A tryptophan on a strand of the target, a C-type lectin domain-containing protein from Panagrolaimidae, anchored a site rich in aromatic side chains. The binder was a nanobody. All structures and binding outcomes here were predicted by a computer model, not measured.

Target: MQGNIVPNKCYKFVKDFQPYMTALKTCKSFHENATLLVIESAFENSEYSQDSDANFNSYWIGLNCINDPYKYTWLDGSPVNYTDWEIGNPNNIYNWYCAYLNTYMSNWWTWDCTVGQMYACQYYLY

Starting nanobody: QVQLVESGGGLVQPGRSLRLSCAASGYIFSYTTMAWYRQAPGKQRELVASIGDEDSTYYADSVKGRFTISRDNGKNTVYLQMNSLKPEDTAVYYCNVPPPEYWGQGTQVTVSS

Computed backbone of the complex, before any changes:
């Protein structure tokens, strides 16, 4: 797990391929307060995308509209003030409710939550 | 402007194998996850398998151990090797890549005695 981008925040790129909900469960197995990565600023977005460990892969992140297809929410309850959607996203026409970070493009996309992808986890040290 | 063309479907007896191909034209999709779905009559389209870069793969439980997804980035092609086919595998099979949302026309797989 890496830190230093946000005070007391650790994060990890997990190269295992899992559906969104399984990825979330796996993050929680690493630490009781862990969840999928939350990105709250352009600085964070740039730092995660440029991290050599990301290796240009795509990762499930903690943003989704599972509970309401018209409202994206962060899993940690943070307000959605910053976004970096690729053109044409978010797209929920086929129930594509889950967001991922494309570290090659440095932006966010939606896809089917049942698709296996790599994922990014986070937790805070208090 | 991306086009996806699925092929390799057919009518086969239970226990036999088929290999599906999905050729993509347009953008090169290095670093993109590609997926196979299927849709049986009267059912919703369901994920079968996905493949990212290199060895990263995921399989639905119903096909794990019988199906193998692979890709050839040089040919912009993803494959689905389907072994030990069962009547429950009867469906139209589609490949999909994310954005923009691209689907092919599908290829019919029918497994019956």
């Amino acid at each position: 797990m890496q830190g230093n981008i946000v005070p007391n925040k650790c994060y990890k790129f997990v190269k295992d391929f899992q559906p969104y909900m399984t990825a979330l469960k796996t993050c929680k197995s690493f630490h009781e307060n862990a969840t999928l990565l939350v990105i709250e600023s352009a600085f964070e977005n740039s730092e995660y995308s440029q991290d050599s460990d990301a290796n240009f892969n795509s990762y499930w992140i903690g943003l989704n509209c599972i509970n309401d297809p018209y409202k994206y929410t962060w899993l940690d309850g943070s307000p959605v003030n910053y976004t970096d959607w690729e053109i044409g996203n978010p797209n929920n026409i086929y129930n594509w409710y889950c967001a991922y970070l494309n570290t090659y493009m440095s932006n966010w996309w939606t896809w089917d939550c049942t698709v296996g992808q790599m994922y990014a986890c986070q937790y805070y040290l208090y | 402007q991306v086009q996806l063309v699925e092929s390799g479907g057919g009518l086969v007896q239970p226990g036999r194998s088929l290999r599906l191909s999905c050729a993509a034209s347009g953008y090169i999709f290095s670093y993109t996850t590609m997926a196979w779905y299927r849709q049986a009559p009267g059912k919703q389209r369901e994920l079968v398998a996905s493949i990212g870069d290199e060895d990263s793969t995921y399989y639905a439980d119903s096909v794990k151990g019988r199906f193998t997804i692979s890709r050839d980035n040089g040919k912009n092609t993803v494959y689905l090797q389907m072994n030990s086919l069962k009547p429950e595998d009867t469906a139209v099979y589609y490949c999909n890549v994310p954005p923009p949302e691209y689907w092919g026309q599908g290829t019919q797989v029918t497994v019956s005695s």

That tryptophan, W111, initially met the binder's T33, A35, N96 and P98. Binder Y31 in CDR1 lay against target F56 and Y104, Y58 in CDR2 against target F17, P19 and G116, and P99 in CDR3 against target W109.

## Design 1: positions 34 and 51

M34->L in CDR1 and I51->V in CDR2 came out ahead of the start in the prediction, making this design the incumbent. L34 grazed target W111, where methionine had made no lasting contact, and position 51 still only brushed target F17. Elsewhere, binder E54 and the Y31 backbone gained hydrogen bonds to target N55 and N102, respectively, suggesting an indirect benefit.

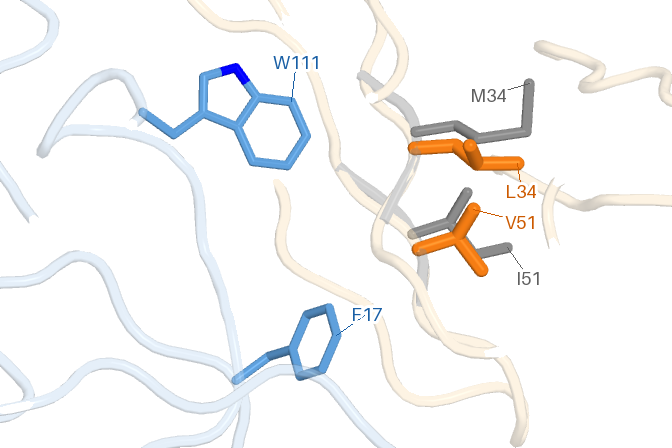
I51->V and M34->L, with old side chains gray, new ones orange, and target F17 and W111 blue. Dashes in these pictures mark polar contacts in a single prediction; the text goes by what most predictions agree on, which may be fewer bonds.

## Design 2: positions 31 and 98

Y31->A with P98->Y scored far below the incumbent. The model could not place this binder reliably. Alanine removed the ring that had covered target F56 and Y104, while tyrosine added bulk beside target W111; either could have been responsible.

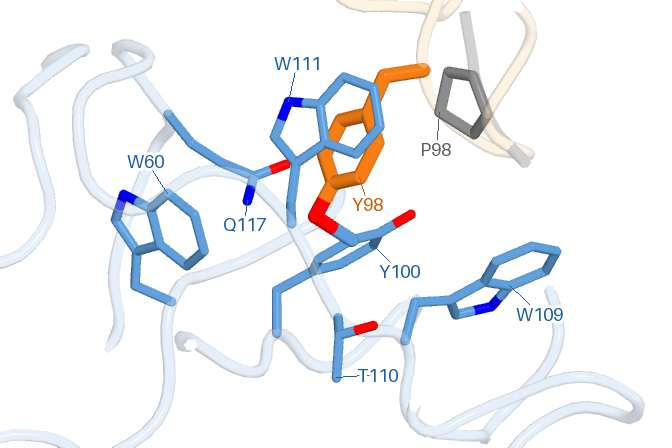
P98->Y among target Y100, W109 and W111.

## Design 3: position 58

Y58->H was predicted to bind much worse. Histidine kept target P19 and G116 but lost F17, suggesting that a smaller, more polar ring covered this hydrophobic patch poorly.

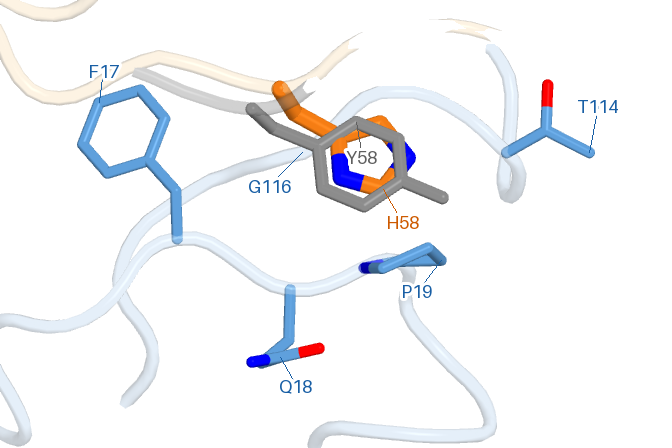
Y58->H beside target F17, P19 and G116.

## Design 4: positions 31, 50 and 56

Y31->K, S50->L and S56->P came out far behind in the prediction. No dependable complex emerged. The serines had hydrogen-bonded to the target backbone at G116 and K15, which leucine and proline side chains cannot do, but their part could not be separated from that of position 31.

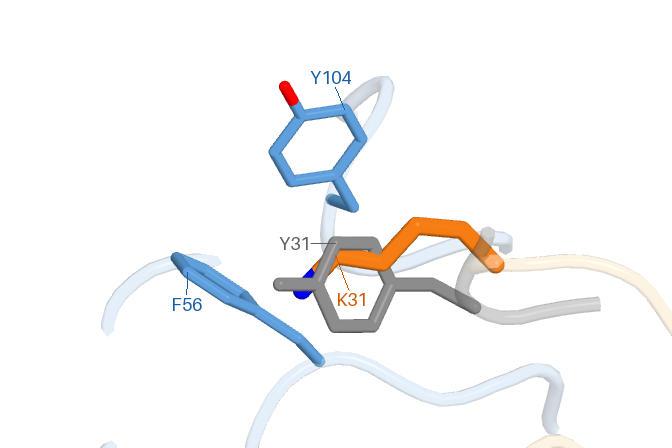
Y31->K laid onto the earlier design's pose, near target F56 and Y104.

## Design 5: position 98

P98->Q was predicted to improve binding and was carried forward. Glutamine preserved the packing against target W111 and added a hydrogen bond to target Y100. Neighbouring binder P99 gained contact with target Y100 and N102, although binder A35 drew back from the tryptophan. A longer, polar side chain on a freer backbone probably fitted this surface more closely.

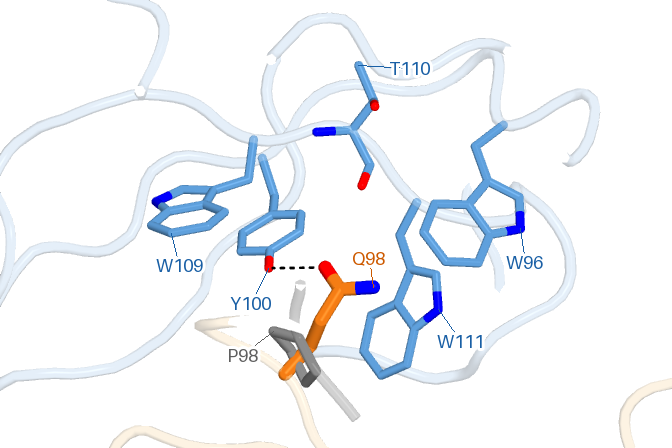
P98->Q among target Y100, W109 and W111.

## Design 6: positions 35, 58 and 101

Together, A35->S, Y58->F and E101->V scored far below the new incumbent. S35 still skimmed target W111, F58 kept the tyrosine's partners, and V101 still lay against target W96. The binder's Y31 backbone lost its bond to target N102, but other contacts formed, leaving the large drop unexplained.

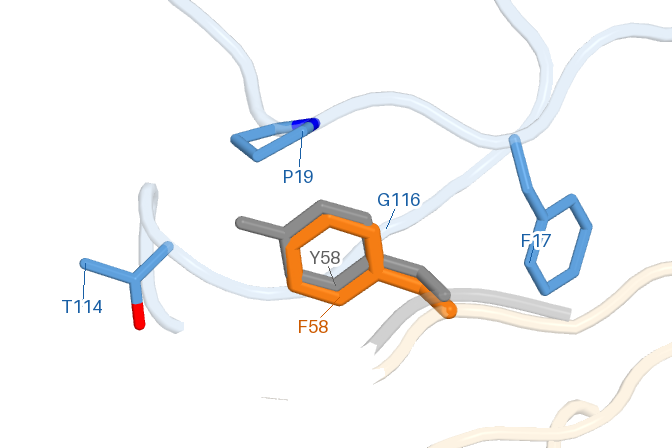
Y58->F beside target F17, P19 and G116.

## Design 7: positions 99 and 101

P99->G with E101->G was predicted to impair binding severely. Proline had rested against target Y100, N102, M105 and W109, and glutamate against target W96, whereas the glycines made only glancing contact. They probably loosened CDR3 as well as removing surface.

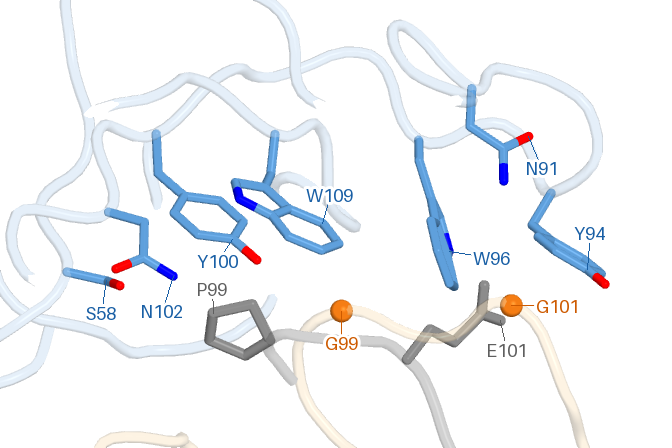
P99->G and E101->G near target W96, Y100 and W109.

## Design 8: position 99

P99->G alone also came out behind in the prediction, though less steeply. The proline's packing again faded, and binder Q98 lost its hydrogen bond to target Y100. Comparison with design 7 suggested that binder E101, here against target I93, had cushioned the loss.

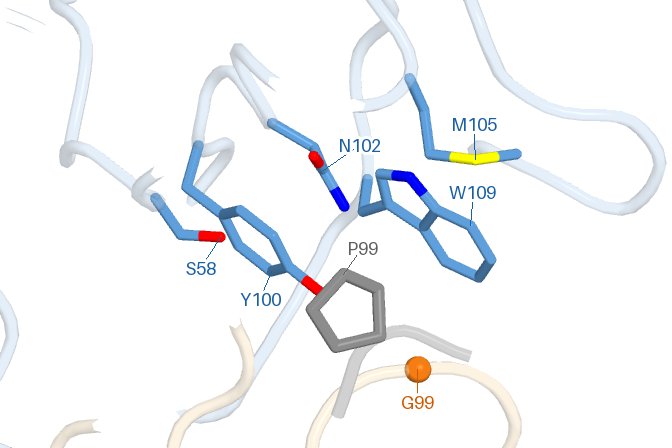
P99->G near target Y100, N102, M105 and W109.

## Design 9: positions 31 and 58

With Y31->L and Y58->K, the nanobody was predicted to bind far worse. Its placement was uncertain, so new contacts could not be read. Removing aromatic rings from both the target's F56 patch and its F17 patch was a plausible cause.

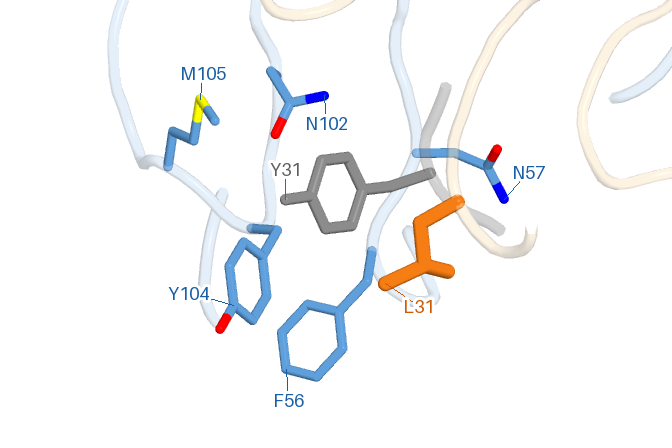
Y31->L laid onto the earlier design's pose, near target F56, Y104 and M105.

## Design 10: position 58

Y58->W scored far below the incumbent. Tryptophan abandoned target F17, P19 and G116 for T114, and binder Y31 came away from target Y104 and M105. The larger ring apparently did not fit where tyrosine had.

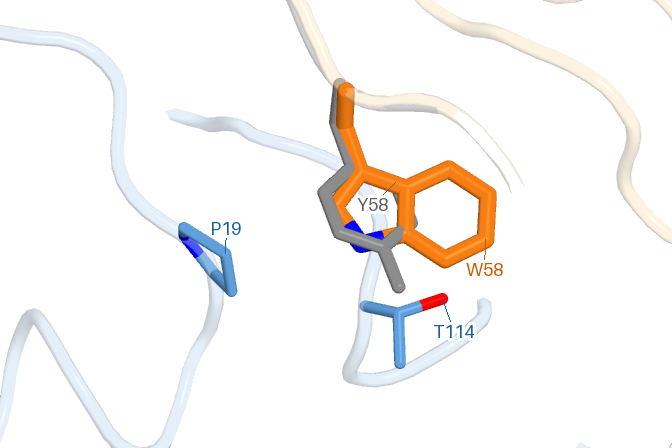
Y58->W near target P19 and T114, with the old binder laid onto the new pose.

## Design 11: positions 30, 33 and 52

S30->L, T33->R and G52->D fell far behind in the prediction. The model found no convincing arrangement. Binder T33 had sat against target F17 and W111 while bonding to Q117, and binder G52 had brushed that same phenylalanine. Larger, charged residues may have crowded this aromatic surface.

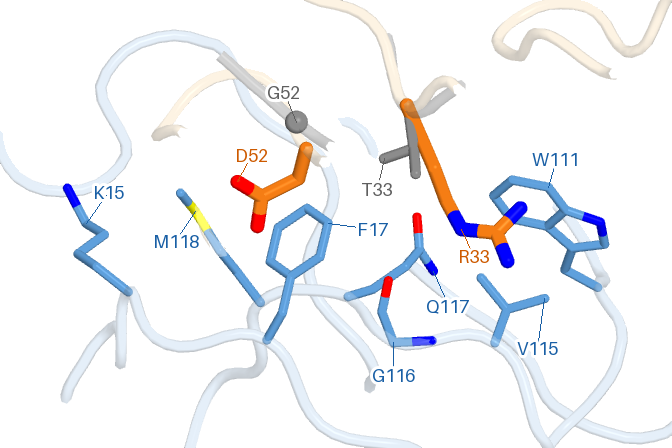
T33->R and G52->D laid onto the earlier design's pose, near target F17, W111 and Q117.

## Design 12: position 99

P99->R was predicted to impair binding greatly. Of the proline's target partners, arginine retained only W109, and binder P100 lost its own packing there. A long, charged chain seemed a poor substitute for a compact ring.

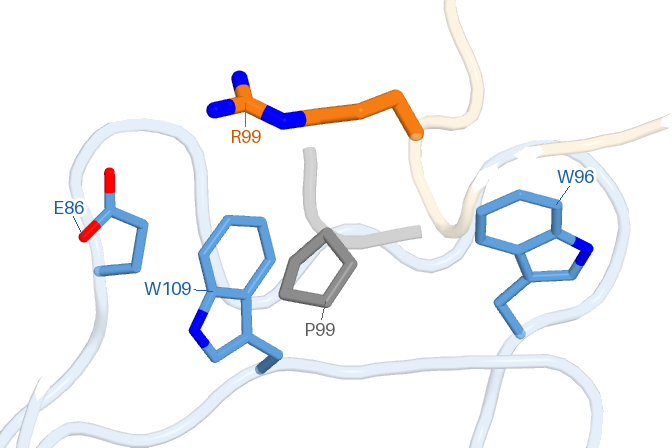
P99->R near target E86, W96 and W109, with the old binder laid onto the new pose.

## Design 13: positions 31, 96 and 99

The combination Y31->L, N96->S and P99->I scored far below the incumbent. It yielded no trustworthy pose. Binder N96 had only grazed target W111, so losing the broader packing of binder Y31 and P99 was the likelier explanation, though no change was isolated.

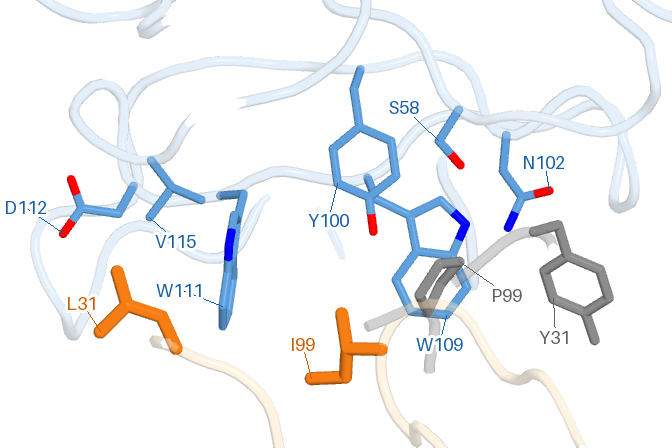
P99->I and Y31->L with target Y100, N102, W109 and W111.

## Design 14: positions 52 and 100

G52->N with P100->A was predicted to bind much worse. Asparagine bonded to the backbone of target K15 and met F17 and M118, while alanine gave up the proline's contact with target W109. The whole binder shifted, and its Y31 left target Y104 and M105. The local gains apparently could not offset a poorer overall fit.

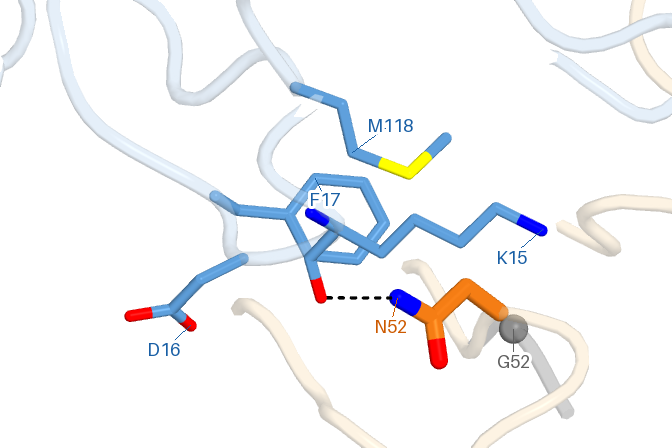
G52->N near target K15, F17 and M118, with the old binder laid onto the new pose.

## Design 15: positions 31, 33 and 99

Y31->K, T33->V and P99->G scored above the incumbent, and all were carried forward. K31 lay along target F56 and N57, while binder F29 took over the aromatic packing against target F56 and Y104. V33, shaped like threonine but nonpolar, kept target F17 and W111; it lost the hydrogen bond to target Q117, which binder Q98 now supplied. G99 made only light contact.

P99->G had scored lower alone, and Y31->K had done so among the changes of design 4. Repacking of CDR1 may have outweighed the missing proline, but the credit belonged to the combination.

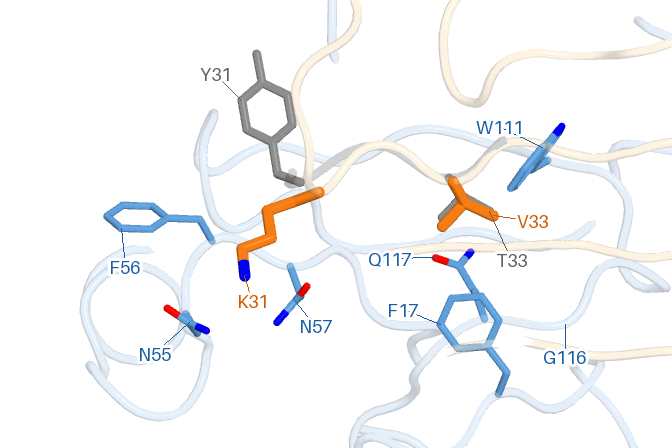
Y31->K and T33->V among target F17, F56, N57 and W111.

## Design 16: position 58

Y58->I came out far behind the new incumbent in the prediction. Isoleucine held target P19 but not F17 or G116, and binder F29 lost its aromatic partners. A branched side chain seemingly could not span the patch as a flat ring had.

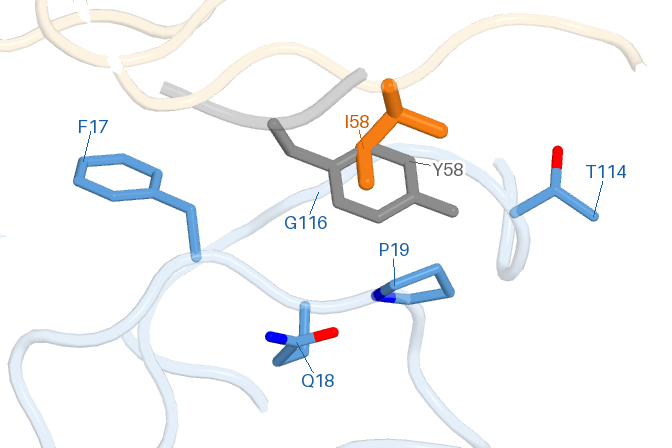
Y58->I beside target F17, P19 and G116.

## Design 17: positions 29 and 50

F29->D and S50->T were predicted to impair binding sharply. Aspartate made no stable contact where phenylalanine had covered target F56 and Y104. Threonine leaned on target F17 in place of the serine's bond to the G116 backbone. The binder moved, and its Y37 lost a hydrogen bond to target D112; either change could have unseated it.

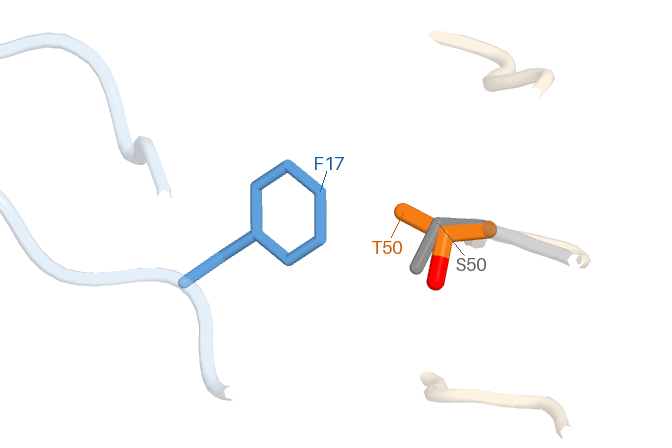
S50->T near target F17, with the old binder laid onto the new pose.

## The resulting nanobody

Design 15 was the best overall and was predicted to bind far better than the start. It carried Y31->K, T33->V, M34->L, I51->V, P98->Q and P99->G.

Final nanobody: QVQLVESGGGLVQPGRSLRLSCAASGYIFSKTVLAWYRQAPGKQRELVASVGDEDSTYYADSVKGRFTISRDNGKNTVYLQMNSLKPEDTAVYYCNVQGPEYWGQGTQVTVSS

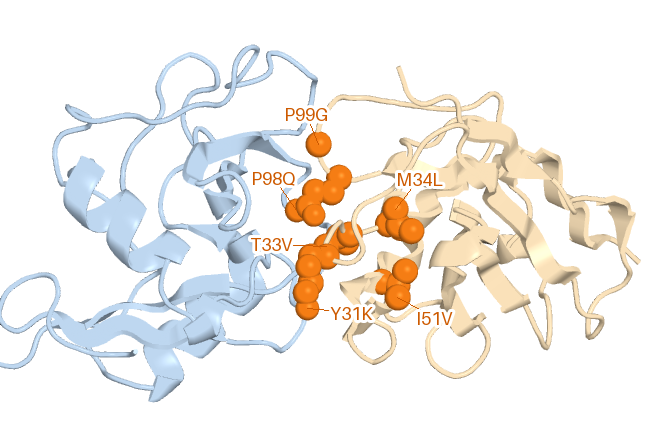
The final complex, with the target pale blue, the binder pale orange and side chains that differ from the start as orange spheres.

The predictions favored tyrosine at binder position 58, across target F17, P19 and G116, and an aromatic ring from position 29 or 31 against target F56 and Y104. Around target W111, they favored a compact threonine or valine at 33 and a glutamine at 98, able both to pack and to hydrogen-bond. Binder S50, Y37 and N96 supplied further hydrogen bonds, while P100 and E101 rested on target W109 and W96.

They disfavored histidine, tryptophan or isoleucine at binder position 58, arginine at 99, and glycine at 99 as a lone change. Less certainly, because the changes came in groups, they also disfavored larger residues at 50 and 52 and charge at 29 or 33.